The target is dTDP-4-dehydrorhamnose 3,5-epimerase from Pseudomonadota.

Target sequence: MKIVETKLKGVVVIEPRVFEDERGFFLETFREDRYADVLGPNLRFVQDNHSRSSRGVLRGLHTQTRKPQGKLVRCISGEVFDVAVDIDPMSETFGQWVGVYLSSEKKNQIYIPPGYAHGFQVISAIADIEYKCTDYYDPGGESGLKWDDPDVDIAWPLSDALLSDKDNALPALFAIGRT

Starting minibinder sequence: MLSEEEREVLAEYARMVRRAYKRFAEVLGTEPNEEQIEAHIERARAELRAGGSEEVLRKLRRAVRRGARLLR

Predicted starting complex, target first:
């Protein structure tokens, strides 16, 4: 299992070991003891989610404030550009982002700790994303920021982003400083 | 035990953390995250108690100035 740290504290890329032969492949996509050694001793996933989306679909950027969620994300089929944004106003990396291509071919994962905003854009024809959450979904605590915030300036790979009305209406992170 | 200077800087830092979180909760349309606020304050207090306090004080003062610029 290979771990790649990013410039955002606690945001890491995980590359599981893959066992492969002429019949196919096998990998462990989560193992509590080994993952806790890397991600922290209190790591506990309580909810798993699965989505399927078509090319160009962009979901995000989402955060959950009352029950902050850490997320372990992988692409079961296809490929996405997966993004974490630092939205902690007291952080030295506030407003910075990292993006990672997640794919079924690479079998890689990204862990995004509680308190970041998360989103992704599908770049394959169809993509299936599965992610494990460290706290339950809480609709009363849902929040987020606009995908194309000009001060965050995420380098999304496809120009024709397709978003829900709800996601397209999310606020800009630095709007206070401009009003 | 924290010195008088350490207590003063920590208090100023705590006030800035609360201001920043309140302002950004308003932008995000949600409530300030009290757990994260307390985590920032407790981490700063623990760093001061662990020693190397001149470096920690400079770090906290920089954070306060950065927060002030952000909220202008």
């Amino acid at each position: 299992m290979k771990i790649v740290e990013t410039k955002l504290k606690g945001v890491v890329v995980i590359e599981p070991r893959v066992f492969e032969d002429e019949r196919g492949f096998f990998l462990e996509t989560f193992r509590e003891d080994r993952y806790a050694d890397v991600l922290g001793p209190n790591l506990r996933f309580v909810q798993d989610n699965h989505s399927r989306s078509s090319r160009g679909v962009l979901r995000g950027l989402h955060t959950q404030t009352r029950k902050p969620q850490g997320k372990l994300v992988r692409c079961i089929s296809g490929e996405v550009f997966d993004v974490a944004v630092d939205i902690d106003p007291m952080s030295e990396t506030f407003g910075q982002w990292v993006g990672v291509y997640l794919s079924s071919e690479k079998k890689n994962q990204i862990y995004i700790p509680p308190g970041y905003a998360h989103g992704f854009q599908v770049i394959s024809a169809i993509a299936d994303i599965e992610y494990k959450c460290t706290d339950y979904y809480d609709p009363g605590g849902e929040s987020g920021l606009k995908w194309d915030d000009p001060d965050v300036d995420i380098a999304w790979p496809l120009s024709d982003a397709l978003l829900s009305d709800k996601d397209n209406a999310l606020p800009a992170l630095f709007a206070i400083g401009r009003t | 035990m924290l010195s008088e200077e350490e207590r003063e800087v920590l208090a100023e830092y705590a006030r800035m953390v609360r201001r920043a979180y309140k302002r950004f909760a308003e932008v995000l349309g949600t409530e300030p995250n009290e757990e994260q606020i307390e985590a920032h304050i407790e981490r700063a207090r623990a760093e001061l108690r662990a020693g190397g306090s001149e470096e920690v004080l400079r770090k906290l003062r920089r954070a306060v100035r950065r927060g002030a610029r952000l909220l202008r």

Nobody has measured binding here; every structure and outcome is a computed prediction.

## Step 1: Gln36Met and Arg72Gln

The starting design is our reference until another ranks higher. Its Gln36, in helix 2, grazes target Pro114 and Gly115, and its terminal Arg72 grazes target Gly177. With Gln36Met and Arg72Gln, does it bind better or worse?

Better, by prediction, and this becomes the reference. Met36 settles against Gly115, while Gln72 stays peripheral. The added nonpolar contact may explain the gain, though neither edit is tested alone.

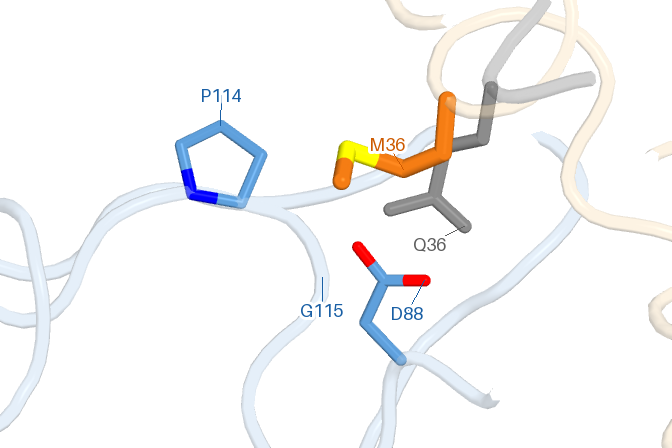
Gln36Met beside target Asp88, Pro114 and Gly115, with the old side chain gray, the new one orange and target residues blue. These views use one predicted model apiece and draw its polar contacts as dashes; only those that persist from model to model count as bonds in the text.

## Step 2: Met16Val and Val17Trp

Binder Met16 and Val17, in helix 1, both rest on target Met90. Do Met16Val and Val17Trp strengthen or weaken the complex?

They weaken the modelled complex greatly, so the reference stands. Val16 has no lasting contact, Trp17 meets target Pro89 and Phe94, and the binder shifts, losing its Tyr21 hydrogen bond to target Asp88. The original pair probably fits around Met90 more closely.

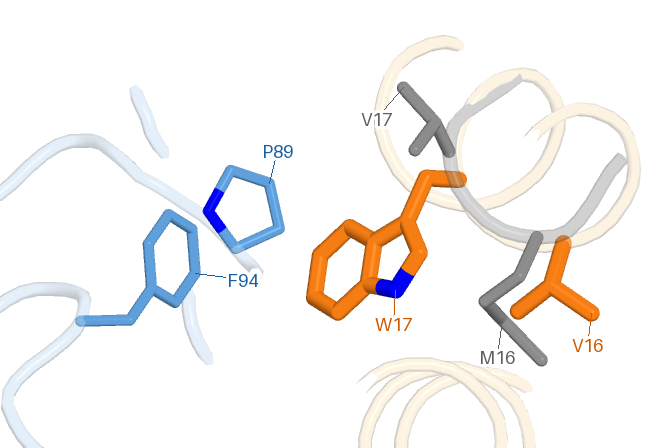
Val17Trp and Met16Val near target Pro89 and Phe94, with the old binder laid onto the new pose.

## Step 3: Asn33His

Asn33, in a binder loop, lies against target Thr65 and Pro68. How would you characterise the effect of Asn33His?

Predicted binding is impaired, and the edit is dropped. His33 keeps both contacts and hydrogen-bonds to the Thr65 backbone, but binder Thr30 loses its own bond to Thr65 and binder Glu35 leaves Pro68. Accommodating the ring seems to cost its neighbours more than it gains.

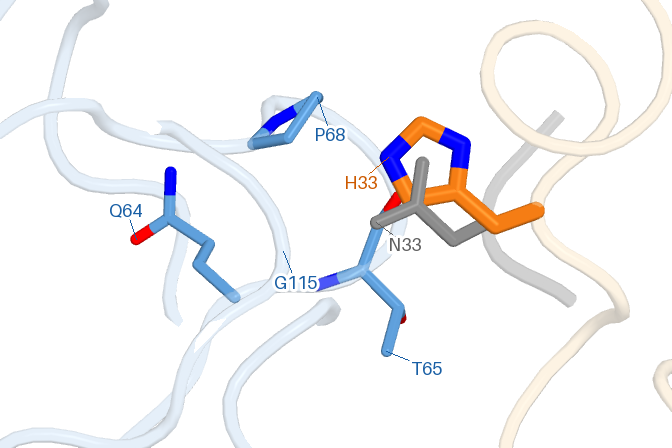
Asn33His among target Gln64, Thr65, Pro68 and Gly115.

## Step 4: Leu28Asn and Thr30Tyr

Binder Leu28, in helix 1, touches target Ser143 and makes a backbone hydrogen bond to it. The binder loop's Thr30 also touches Ser143 and hydrogen-bonds to target Thr65. Would you regret ordering Leu28Asn with Thr30Tyr?

Probably: predicted binding gets far worse, and the reference stays. The variant cannot be placed reliably, so its contacts are unknown. Either losing leucine's nonpolar surface or crowding the loop with a ring could be responsible.

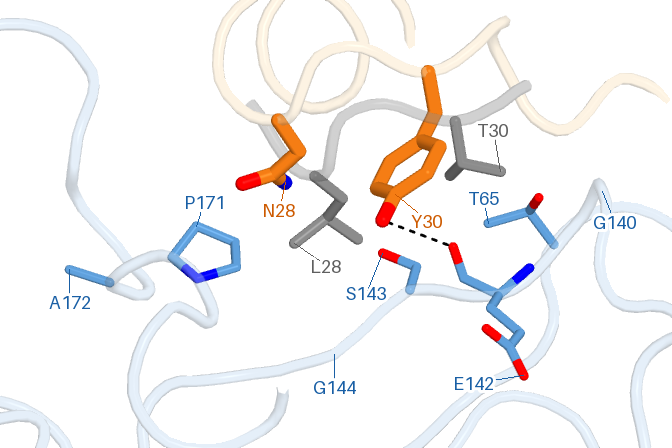
Thr30Tyr and Leu28Asn, with target residues including Thr65, Ser143 and Pro171.

## Step 5: Leu57Met

Binder Leu57, in helix 3, makes no consistent contact with the target. Should Leu57Met be avoided?

Not necessarily; it is predicted to be about neutral, and the reference is unchanged. Met57 finds no partner on the target either, so this swap of similar nonpolar side chains likely goes unnoticed at the interface.

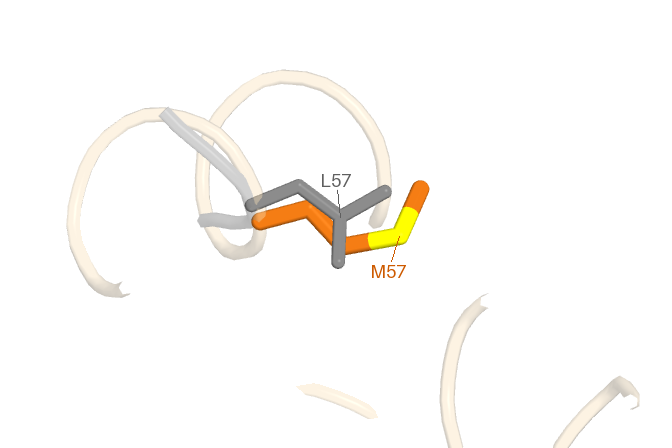
Leu57Met, with no target residue close enough to draw.

## Step 6: Thr30Tyr and Met36Phe

Binder Thr30 holds target Thr65 and Ser143, while binder Met36 covers target Gly115. Would a variant with Thr30Tyr and Met36Phe bind better or worse than the reference?

Far worse, the prediction says, and it is set aside. No dependable pose emerges. Tyr30 is shared with step 4, which suggests the ring fits poorly, but it always comes with another edit.

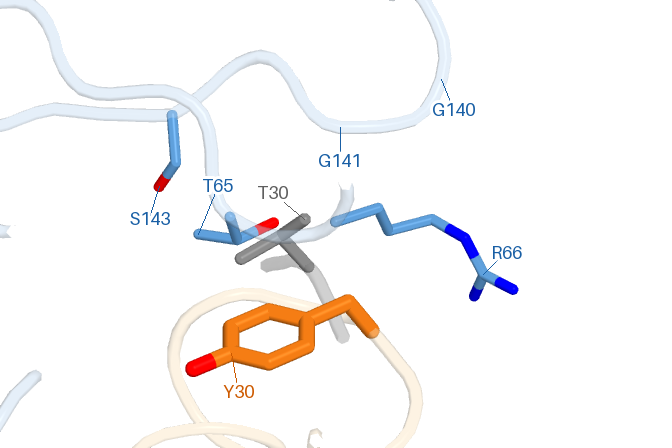
Thr30Tyr, with target residues including Thr65, Arg66 and Ser143.

## Step 7: Asn33Gln and Leu70Ile

Binder Asn33 touches target Thr65 and Pro68, and Leu70, in the binder's helix 3, sits on target Pro89 and Phe94. Do Asn33Gln and Leu70Ile tighten or loosen the complex?

They are predicted to loosen it, and neither is kept. Gln33 loses Pro68, Ile70 loses Pro89, and binder Thr30 again loses its hydrogen bond. Both swaps preserve chemistry, so shape is the likely problem.

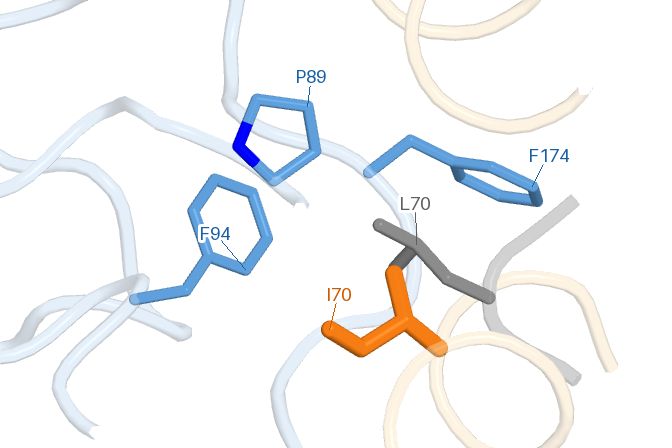
Leu70Ile beside target Pro89, Phe94 and Phe174.

## Step 8: Val17Ala and Asn33Asp

Binder Val17 leans on target Met90, and binder Asn33 on target Thr65 and Pro68. What outcome do you expect from Val17Ala with Asn33Asp?

Computed binding is impaired, so the reference holds. Ala17 still reaches Met90, but Asp33 only brushes target Arg66, and binder Thr30 loses its bond to Thr65. New contacts elsewhere, including a salt bridge from binder Arg62 to target Glu92, apparently fail to compensate.

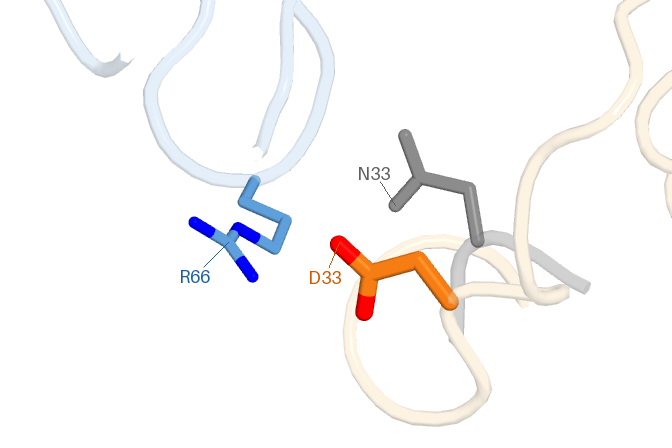
Asn33Asp near target Arg66, with the old binder laid onto the new pose.

## Step 9: Phe24Met and Leu28Arg

In helix 1, binder Phe24 nestles among target Pro89, Phe94, Leu173 and Ile176, while binder Leu28 meets target Ser143. Is Phe24Met with Leu28Arg an order you would regret?

Very likely: predicted binding falls steeply, and both edits are discarded. With no trustworthy pose, contacts cannot explain why. One possibility is that a long, charged arginine does not suit leucine's place.

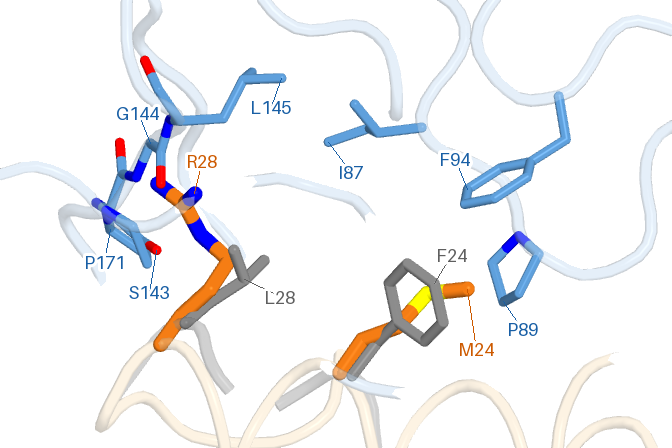
Phe24Met and Leu28Arg laid onto the earlier design's pose, near target residues including Pro89, Phe94, Ser143 and Leu145.

## Step 10: Asn33Ser

Binder Asn33 still rests against target Thr65 and Pro68. Should we steer clear of Asn33Ser?

No, it boosts predicted binding and gives us a new reference. Ser33 hydrogen-bonds to the Thr65 backbone, and binder Met36 moves from target Gly115 to Pro68 and Pro114. Histidine also bonds to that backbone, but serine seems small enough to do so while binder Thr30 and Glu35 keep their contacts.

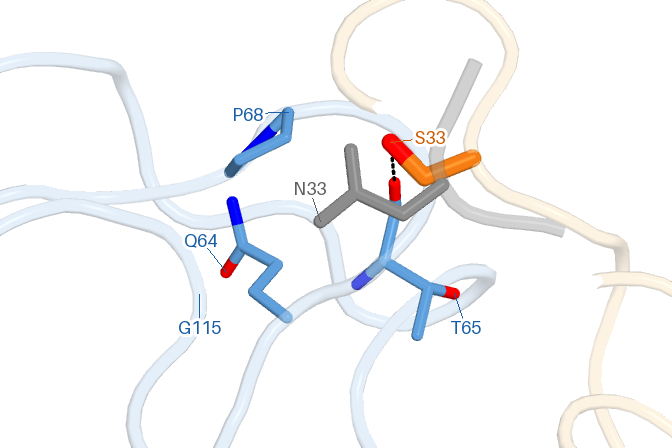
Asn33Ser among target Gln64, Thr65, Pro68 and Gly115.

## Step 11: Tyr21Gln and Glu35Trp

Binder Tyr21, in helix 1, hydrogen-bonds to target Asp88 and covers Pro89. Binder Glu35, in helix 2, touches target Pro68 near the similarly charged Asp135. Do Tyr21Gln and Glu35Trp strengthen or weaken the complex?

They weaken it sharply in the prediction, and the reference remains. Trp35 lies on target Pro68 and Pro114, but Gln21 hardly reaches Asp88 or Pro89. Losing tyrosine's ring and hydroxyl plausibly outweighs any relief from charge repulsion.

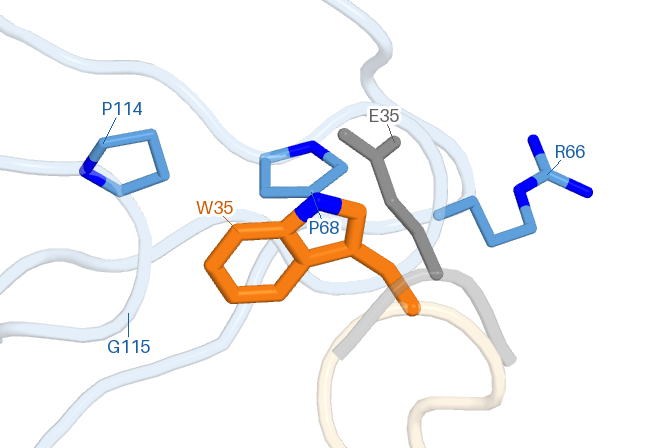
Glu35Trp beside target Arg66, Pro68, Pro114 and Gly115.

## Step 12: Ala20Val and Tyr21Gln

Binder Ala20 and Tyr21 share target Pro89, with the tyrosine also bonded to target Asp88. How would you describe binding after Ala20Val and Tyr21Gln?

It is predicted to be severely impaired, and neither edit survives. The pose is too uncertain to read. Another large loss with Gln21 points toward the tyrosine's importance, although valine could also crowd Pro89.

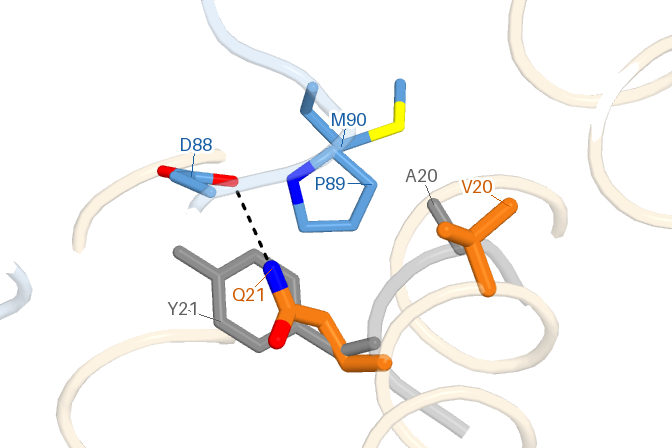
Tyr21Gln and Ala20Val with target Asp88, Pro89 and Met90.

## Step 13: Phe24Leu and Ala39Arg

Binder Phe24 now contacts target Pro89 and Phe94, while Ala39, in the binder's helix 2, has no regular target partner. Would you regret ordering Phe24Leu with Ala39Arg?

No, predicted binding improves, and this becomes the reference. Leu24 spans target Pro89 and Ile176, Arg39 skims target Pro114, and binder Arg23 gains a hydrogen bond to the Ile176 backbone. The smaller leucine may let helix 1 seat better, but the credit belongs to the pair.

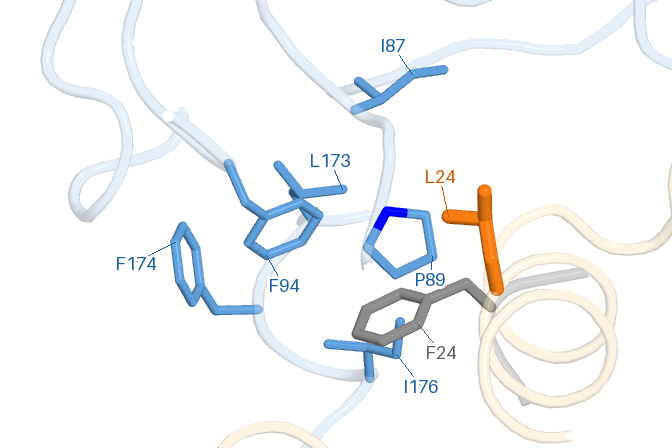
Phe24Leu among target residues including Pro89, Phe94 and Ile176.

## Step 14: Val27Arg

Binder Val27, in helix 1, presses against target Ala175 and Ile176. Is Val27Arg one to avoid?

Yes, expected binding drops, so valine stays. Arg27 makes only glancing contacts with target Pro171, Ala172, Leu173 and Ala175, and binder Arg23 loses its bond to Ile176. This nonpolar patch seems to prefer a compact hydrophobic partner.

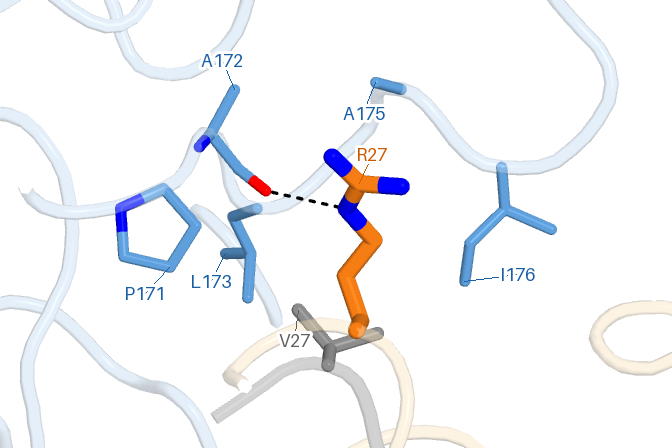
Val27Arg near target Pro171, Ala172, Leu173, Ala175 and Ile176.

## Step 15: Leu28Met and Leu70Ile

Binder Leu28 now sits on target Leu145, and binder Leu70 on target Pro89, Phe94 and Ile176. Is binding better or worse with Leu28Met and Leu70Ile?

Worse, as modelled, and the reference is retained. Met28 trades Leu145 for faint contacts nearby, and Ile70 keeps only Phe94. As in step 7, isoleucine's branching close to the backbone may limit its reach, though the edit is never isolated.

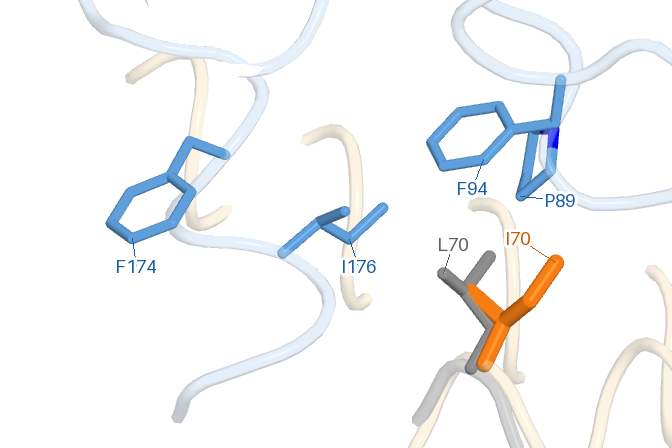
Leu70Ile beside target Pro89, Phe94, Phe174 and Ile176.

## What does this target want?

The best design comes from step 13 and carries Phe24Leu, Asn33Ser, Gln36Met, Ala39Arg and Arg72Gln. It is predicted to bind far better than the start, with a confidently modelled interface.

Final sequence: MLSEEEREVLAEYARMVRRAYKRLAEVLGTEPSEEMIERHIERARAELRAGGSEEVLRKLRRAVRRGARLLQ

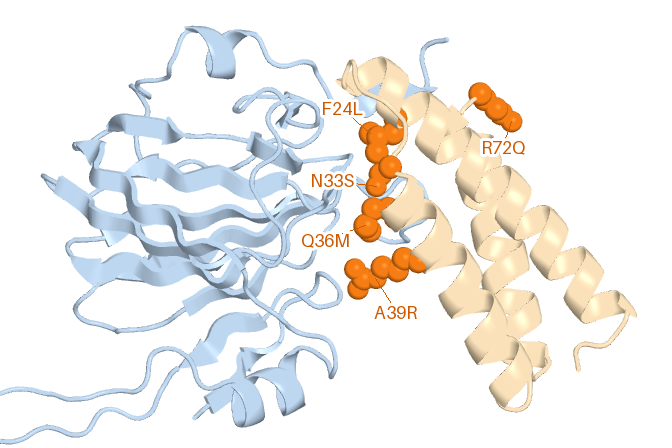
The final complex, with the target pale blue, the binder pale orange and side chains that differ from the start as orange spheres.

The predictions favor close nonpolar cover over target Pro89, Met90, Phe94 and Ile176, supplied by binder Tyr13, Met16, Val17, Ala20, Leu24, Val27 and Leu70. Binder Leu28 extends that cover to target Leu145, and binder Met36 to target Pro68, Pro114 and Gly115.

They also favor well-placed hydrogen bonds: binder Tyr21 and His40 to target Asp88, binder Arg23 to the target's Ile176 backbone, and small hydroxyl side chains at binder positions 30 and 33 to target Thr65.

On the binder, they disfavor arginine at 27 and histidine at 33. With less certainty, because the edits come in pairs, they also disfavor large rings at 17 and 30, glutamine at 21, glutamine or aspartate at 33, and replacing the leucines at 28 and 70.